# Shaping an antibody against the xilA carrier domain

A phenylalanine on a loop, with helices nearby, marks this site on the carrier domain of the highly reducing polyketide synthase xilA from Penicillium rubens. Our binder is an antibody Fv.

Target sequence: ETVTFVTDAIRTTVAGMLFIDPSVVKENHTVVDHGIDSLLAAEFRTWLNSSFGKNISMLKLMDARSSIGSIAQVIVEEA

Starting design: VH: QVQLVQSGSEVKKPGASVKVSCKASGYTFNYYAISWVRQAPGQGLEWMGWIAPRNGNKKYGNNLQGRVTVTTDTSTATAYMEVRSLTSDDTAVYYCARIRLFFFESHAAVWGQGTLVTVSS VL: DVVMTQSPLSLPVTLGQPASISCRSSQSLLDIHGNNSLNWFQQRPGQSPRRLIYKASNRDSGVPDRFSGSGSGTTFTLKISRVEAEDVGIYYCMQFLDLTITFGQGTKVEIK

Here is the predicted structure of the unmutated complex.
């Protein structure tokens, strides 16, 4: 799976969680920047594990440096 | 125990407005959207719009010509739907329903009991 | 707009026999994750709609296993393996792919 494919999957999922258009979800921004709180982040983590088999910690997901694109790179690199 | 309870039936004259309420209980209101769907007598289901209480985002169906407004009050966990400039074609049962998307659709779908709005001269 | 077309619109059935309802969309309902954003609802006389199937083939909680959904892309089927008297009503398919919702016209199932 490419970084582009994983990034787009994350963008679509975040958009669905927030009821926003995927086009406004920016890969160089964090999920928190888009409005994901800790409860939604826990659901997002579950989706990442179910979809890609990766356990990304809550600390990593909530980190101000963990952009959607960087999360996608971690998922692809650990494949 | 998840419930959506709607306001009672209404009789309106053409040209009036109607506002239907949908009170949610048994779940965290801000994590789901509320969709509004109507059904004219003997007809199928017609989507009117949804609103996400978390951020106020909303989307409307194309068939209502801008006459519909959806809102929420998060302090009372209540969604509202208003139709302006009523005609007899707006006579229908109006439903609210709780929705989520994609992976999260496994959560139980919940519908209100419906609100009959009758528009007659 | 995504158009949802059901057939048949009227389906008289014999108790204990199978029933099959078709739904066709004007565009693919596959999302980027490979899931079909297609739902099936049942509306019994005088009641609110009830979801039976989500993501084309997943049975909702409390739905009897005689109901099954199948299909992908643009063509979907709801099957009832053995129709019971309580299955009388109108069945709708619904899509929710791109933040908009469209229902099929409905299929009225009745006992002949």
């Amino acid at each position: 799976e490419t970084v582009t494919f994983v990034t787009d999957a994350i963008r679509t999922t975040v958009a669905g969680m927030l009821f926003i258009d995927p086009s406004v979800v920016k890969e160089n921004h964090t999920v928190v920047d888009h409005g994901i709180d800790s409860l939604l982040a826990a659901e997002f983590r579950t989706w990442l594990n179910s979809s890609f088999g990766k356990n990304i910690s809550m600390l990593k997901l909530m980190d101000a440096r963990s952009s959607i694109g960087s999360i996608a790179q971690v998922i692809v690199e650990e494949a | 125990q998840v419930q959506l309870v709607q306001s009672g039936s209404e009789v309106k004259k053409p040209g009036a407005s109607v506002k239907v309420s949908c009170k949610a209980s048994g779940y965290t209101f801000n994590y789901y959207a509320i969709s509004w769907v109507r059904q004219a007598p003997g007809q199928g289901l017609e989507w009117m719009g949804w609103i996400a209480p978390r951020n106020g985002n909303k989307k409307y169906g194309n068939n209502l010509q801008g006459r519909v407004t959806v809102t929420t009050d998060t302090s009372t966990a209540t969604a509202y739907m208003e139709v302006r400039s009523l005609t007899s074609d707006d006579t229908a049962v109006y439903y609210c329903a709780r929705i989520r998307l994609f992976f999260f659709e496994s959560h139980a779908a919940v519908w209100g009991q419906g609100t009959l709005v009758t528009v007659s001269s | 707009d995504v158009v949802m077309t059901q057939s048949p619109l009227s389906l008289p059935v014999t108790l204990g026999q199978p029933a099959s309802i078709s739904c066709r969309s004007s565009q693919s309902l596959l999302d980027i994750h490979g899931n079909n954003s297609l739902n099936w609802f049942q509306q019994r006389p005088g009641q609110s709609p009830r979801r039976l199937i989500y993501k084309a083939s997943n049975r909702d909680s409390g739905v009897p296993d005689r109901f099954s959904g199948s299909g992908s892309g643009t063509t979907f089927t709801l099957k009832i393996s053995r129709v019971e008297a309580e299955d009388v009503g109108i069945y709708y398919c619904m899509q929710f792919l791109d933040l908009t919702i469209t229902f099929g016209q409905g299929t009225k199932v009745e006992i002949k």

Every structure and every effect on binding here is computed, not measured. Binder residues are marked VH or VL, target residues have no prefix, and numbering runs sequentially along each chain.

Initially, VH A33, W50, A52, I99 and L101 surround the target's F19. VH Y31 and R54 reach D37, while CDR-H3 and CDR-L1 meet the helices. Each mutant is built on, and compared with, the best design so far.

## The loop around F19

VH A33 lies against F19, and VH N57 hydrogen-bonds to its backbone. What happens with VH A33I+N57W? The mutant is predicted to be severely damaging. No reliable pose emerges, so crowding by the larger side chains is only a guess.

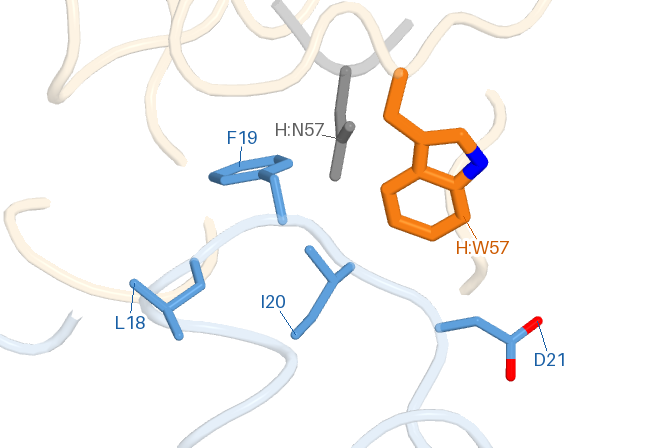
VH N57W near L18, F19, I20 and D21, with the old side chain gray, the new one orange and target residues blue. Here and below, any dashes link polar atoms that lie close in one sampled model; the text follows the consensus of the predictions, so the two can differ.

What about VH N57Q+F102S, which lengthens that asparagine and removes a ring resting on T12 and G16? The modelled interaction gets weaker. VH Q57 only grazes F19 and I20, and VH S102 finds no lasting partner. Either the lost hydrogen bond or the lost ring could be responsible.

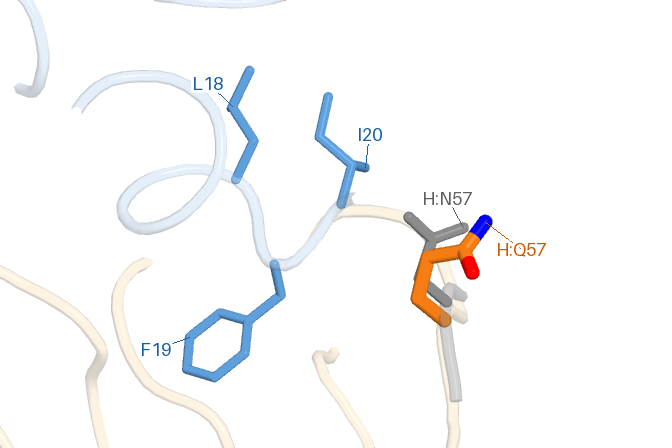
VH N57Q beside L18, F19 and I20.

VH I99 touches F19. How does VH I99R+F102Y fare, putting a charge there and a hydroxyl on the ring over T12 and G16? It is predicted to be tolerated, without gain, so the starting design stays. VH Y102 keeps the ring's contacts, while VH R99 makes no steady one, suggesting that the isoleucine contributes little.

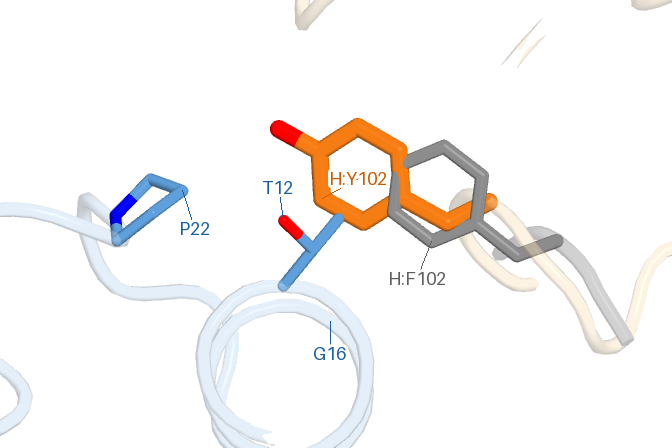
VH F102Y with T12, G16 and P22.

VH R54 forms a salt bridge with D37 and touches L40, while VL L99 brushes I20 and D21. What follows from VH R54W + VL L99N? The pair is expected to reduce affinity sharply. Tryptophan cannot form that bridge, but without a trustworthy pose the cause remains open.

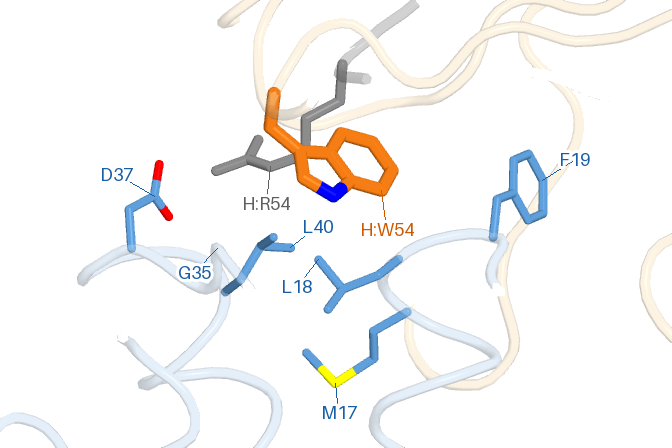
VH R54W near L18, G35, D37 and L40.

## The helices facing CDR-L1 and CDR-H3

VL H33 sits against A9 and W47 and hydrogen-bonds to T13, and VL F96 skims F19. What would you expect of VL H33Q+F96D? The modelled interaction gets weaker. VL Q33 hardly reaches the histidine's partners, VL D96 has no stable contact, and the salt bridge from VH R100 to E43 disappears. These losses may all contribute.

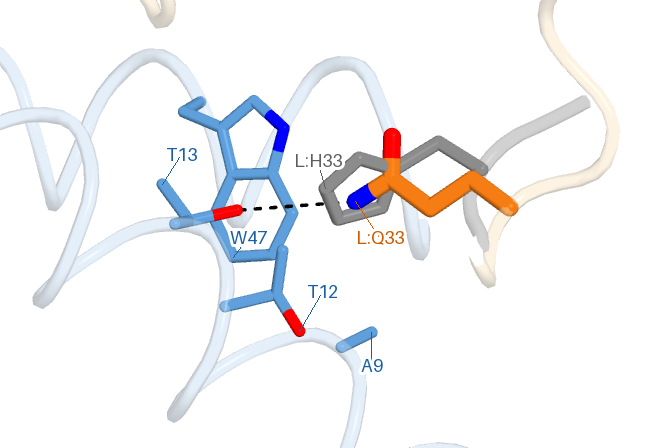
VL H33Q among A9, T12, T13 and W47.

Suppose we try VH A33L+F102I, changing the alanine beside F19 and the ring on T12 and G16. What then? The predicted damage is large. VH L33 still meets F19 and VH I102 keeps G16, but VH I99 leaves F19 and the E43 bridge breaks. Leucine may take up room the target needs.

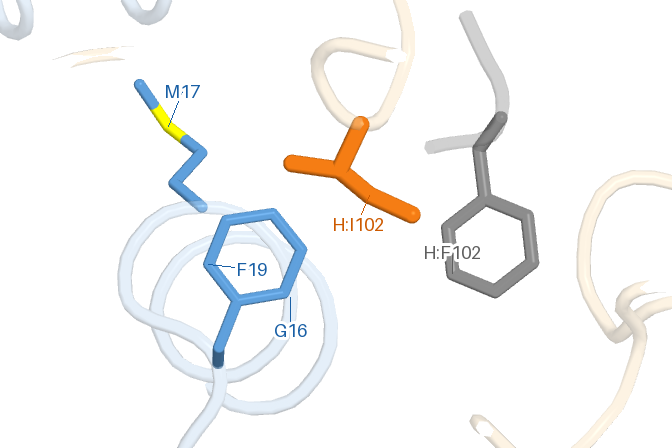
VH F102I near G16, M17 and F19, with the old binder laid onto the new pose.

VH L101 covers G16 and F19, and VL H33 meets A9, T13 and W47. Where does VH L101F + VL H33N take us? It is expected to enhance affinity, and becomes the best design so far. VH F101 keeps the leucine's partners, while VL N33 retains only W47. VH F102 moves from T12 to M17, and VH F104 gains T46 and W47. A better-seated CDR-H3 may explain the gain, though neither replacement is tested alone.

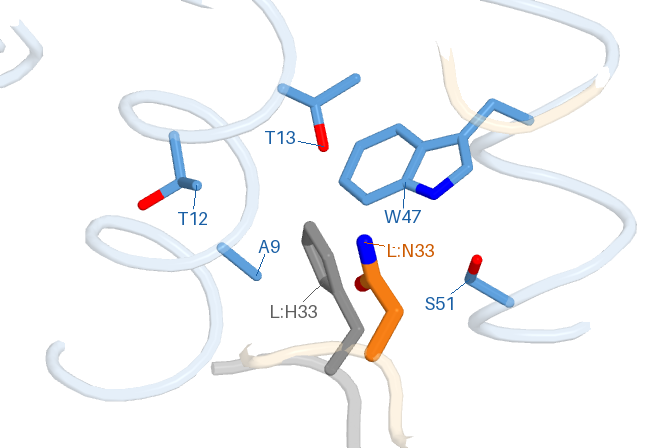
VL H33N with A9, T13 and W47.

With both replacements carried forward, VH R54 bridges to D37 and hydrogen-bonds to the G35 backbone, while VL N33 touches W47. What does VH R54F + VL N33A do? It is expected to reduce affinity. VH F54 lies against L18, D37 and L40, and VL A33 loses touch with the target. The new packing apparently cannot repay what is lost.

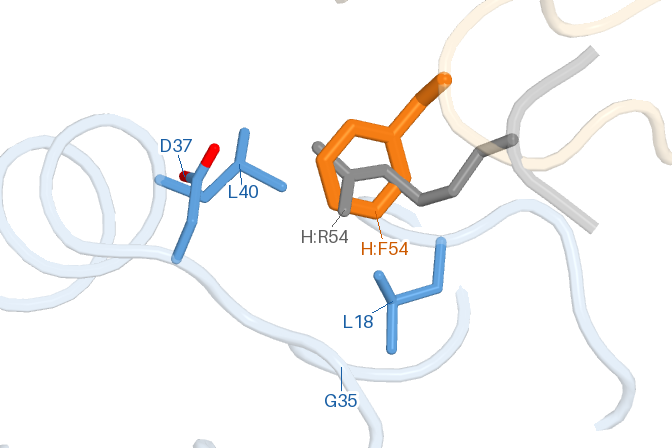
VH R54F beside L18, G35, D37 and L40.

VH Y32 grazes F19, and VH F101 rests on G16 and F19. What if both turn polar, in VH Y32Q+F101R? The modelled interaction gets much weaker. VH Q32 has no steady partner. VH R101 keeps F19 and hydrogen-bonds to the I20 backbone, but neighbouring VH F104 leaves T46 and W47. A charge probably suits this nonpolar spot poorly.

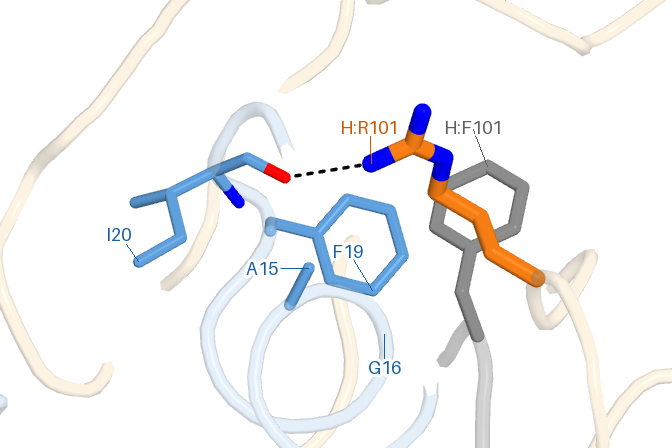
VH F101R with A15, G16, F19 and I20.

VH I99 now only skims F19, while VH F104 touches T46, W47 and S50. How does VH I99L+F104Y compare? It is predicted to be damaging. VH L99 remains marginal, and VH Y104 keeps T46 and W47 but not S50. Such small differences do not clearly explain the result.

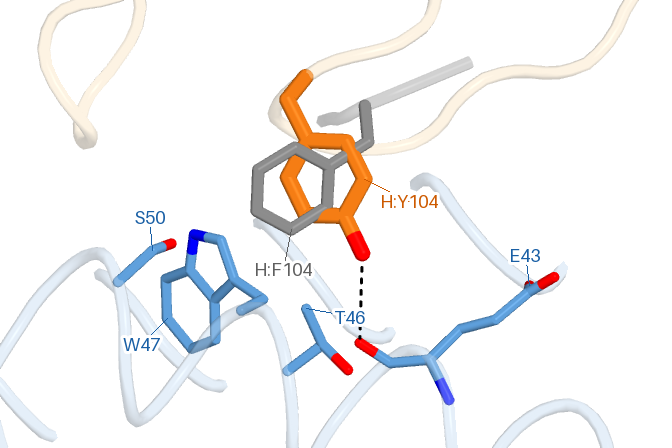
VH F104Y near E43, T46, W47 and S50.

## The walls of the F19 pocket

VH W50 flanks F19, and VH R54 holds G35 and D37. What comes of shrinking both, in VH W50F+R54N? Affinity is expected to fall steeply. VH F50 still meets F19, but VH N54 merely brushes L18. Losing the arginine's polar contacts is a plausible cause, as is the smaller pocket wall.

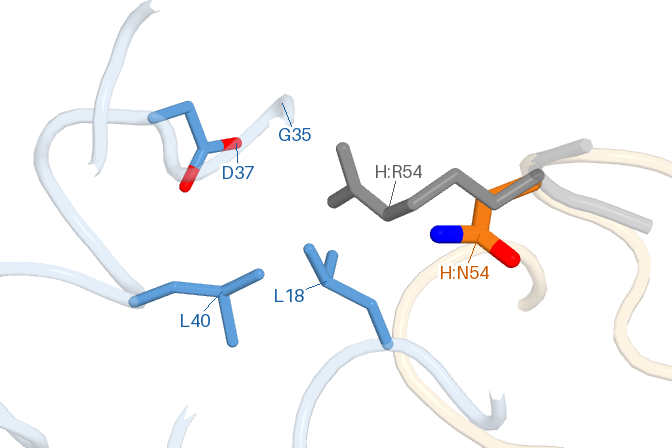
VH R54N with L18, G35, D37 and L40.

And VH A33L + VL L99F, which enlarges the alanine against F19 and a leucine just reaching I20? This is predicted to be strongly damaging. VH L33 touches F19, VL F99 only skims F19 and I20, and the E43 bridge is lost. Both mutants containing VH A33L lose that bridge, hinting that bulk here disturbs distant contacts.

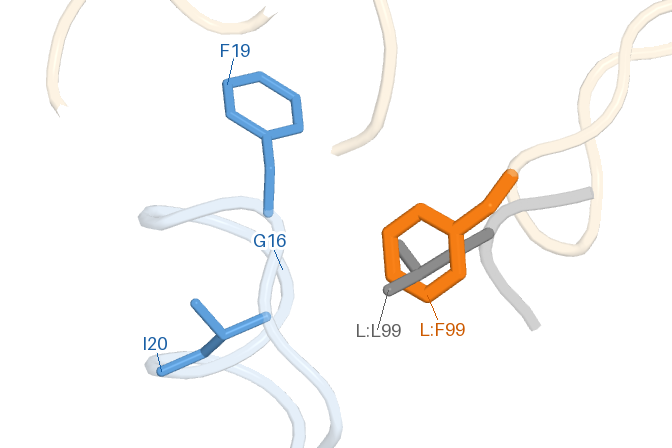
VL L99F beside G16, F19 and I20.

VH N55 and N57 hydrogen-bond to the target's backbone at L18 and F19, respectively. What is your guess for VH N55L+N57K? The modelled interaction gets far weaker. VH L55 leans on L18, VH K57 grazes L18 and I20, and the pose shifts, parting VH F101 from F19 and VH R100 from E43. The short amides probably help position the target's loop.

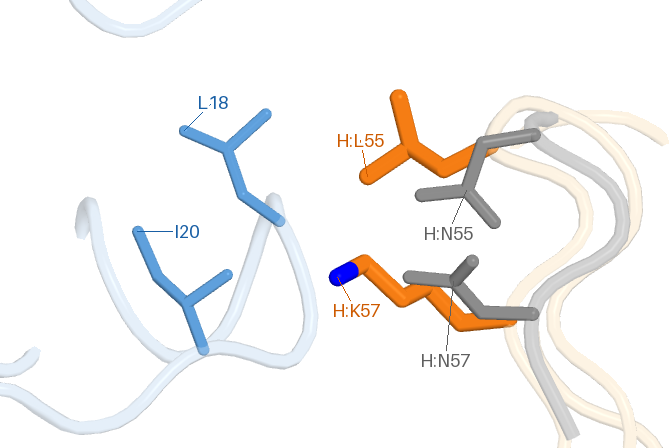
VH N55L+N57K near L18 and I20, with the old binder laid onto the new pose.

VH A52 borders F19, close to where VH R54 engages G35 and D37. How does VH A52Y+R54T turn out? It is expected to reduce affinity greatly. VH Y52 touches L18 and F19 and hydrogen-bonds to the M17 backbone, yet VH T54 holds nothing, the pose moves and the E43 bridge opens. The new contacts seem to come at the expense of overall fit.

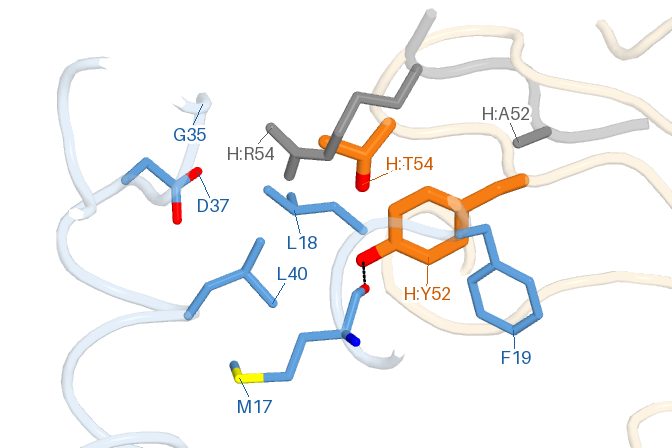
VH A52Y+R54T with M17, L18, F19, G35 and D37.

What about VH N57R+I99S, replacing the asparagine bonded to the F19 backbone and the isoleucine skimming F19? The modelled interaction gets weaker. VH R57 hydrogen-bonds to the F19 and I20 backbone and lies along I20, but VH W50 loses F19, VH R54 loses G35 and VL N33 loses W47. Those losses may outweigh the added bonding.

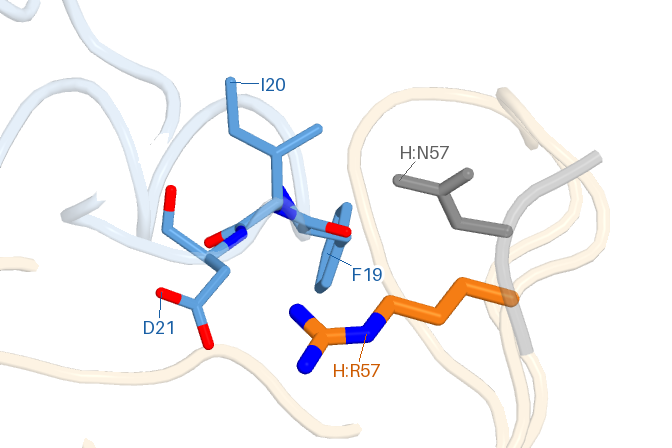
VH N57R beside F19, I20 and D21.

## Around E43 and W47

VH R100 pairs with E43, and VH F102 touches M17 and E43. What results from VH R100N+F102S? The mutant is predicted to be damaging. VH N100 has no lasting contact, VH S102 meets G16, and both VH F104 and VL N33 leave W47. The missing charge and the missing ring could each matter.

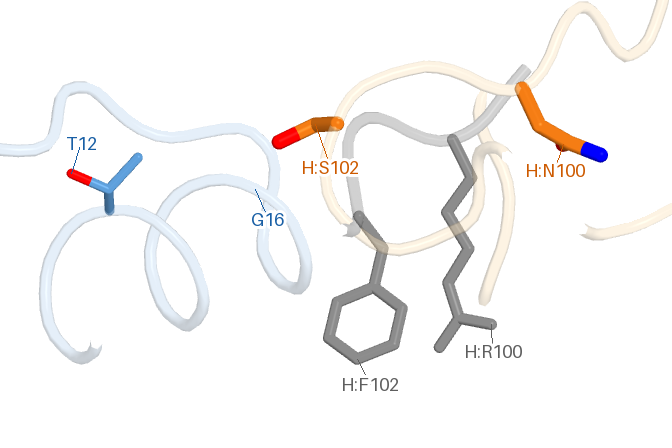
VH R100N+F102S near T12 and G16, with the old binder laid onto the new pose.

VH A33 contacts F19, and VL N33 contacts W47. What does more hydrophobic surface bring, in VH A33F + VL N33L? Predicted affinity drops sharply. VL L33 reaches F5, A9 and W47, and VH F33 meets F19, but VH F101 loses F19 and the E43 bridge goes. Crowding of the pocket again seems likely.

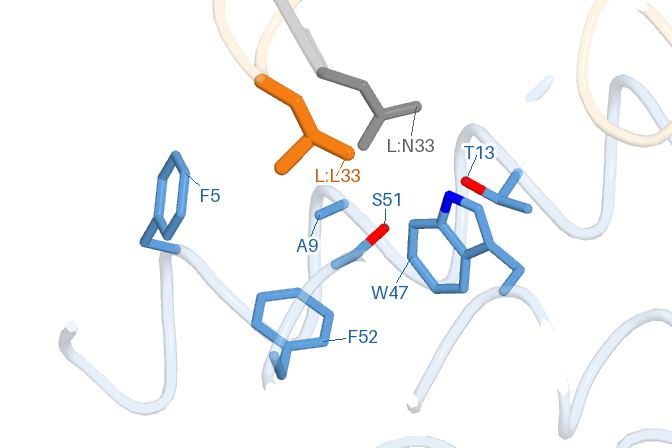
VL N33L among F5, A9, T13 and W47.

VH F103 rests on W47, and VL L99 scarcely reaches I20. What do you make of VH F103D + VL L99Y? It is predicted to be advantageous, and both replacements are kept. VL Y99 lies against G16 and I20 and hydrogen-bonds to the backbone at A15, G16 and I20. VH D103 gives up W47 and sits near the like-charged E43. The tyrosine's bonds plausibly outweigh that repulsion, but no mutant separates the two effects.

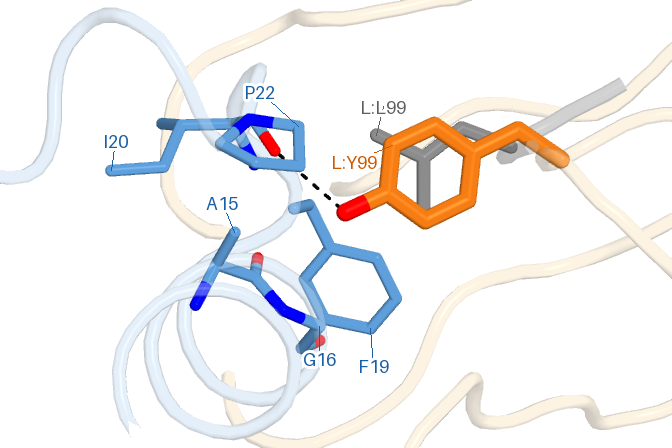
VL L99Y with A15, G16, F19, I20 and P22.

## The whole interface

The best design overall carries VH L101F+F103D and VL H33N+L99Y. Its interface is confidently predicted, and its modelled interaction is far stronger than the starting design's.

Final design: VH: QVQLVQSGSEVKKPGASVKVSCKASGYTFNYYAISWVRQAPGQGLEWMGWIAPRNGNKKYGNNLQGRVTVTTDTSTATAYMEVRSLTSDDTAVYYCARIRFFDFESHAAVWGQGTLVTVSS VL: DVVMTQSPLSLPVTLGQPASISCRSSQSLLDINGNNSLNWFQQRPGQSPRRLIYKASNRDSGVPDRFSGSGSGTTFTLKISRVEAEDVGIYYCMQFLDYTITFGQGTKVEIK

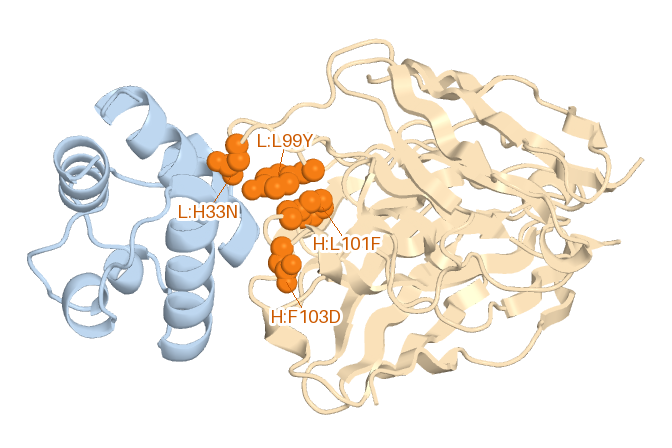
The final complex, target pale blue and binder pale orange, with side chains that differ from the start as orange spheres.

So what does this target want? The predictions favor a snug pocket for F19, with alanines at VH 33 and 52 and aromatic walls from VH W50 and F101. Around it, they favor hydrogen bonds to the target's backbone from VH N55, VH N57, VH R54 and VL Y99. Farther out, VH Y31 engages D37, VH R100 pairs with E43, a ring at VH 102 covers the helix around G16 and M17, and VL I32 and N33 meet the helical surface at the target's A9 and W47.

Because replacements come in pairs, single-position preferences remain inferences, and the acid at VH 103 may be just a passenger. The predictions argue against bulk at VH 33 or 52, charge at VH 101, and giving up the arginine at VH 54 or the asparagines beside it. Above all, they disfavor new contacts that come at the cost of the F19 pocket or the E43 salt bridge.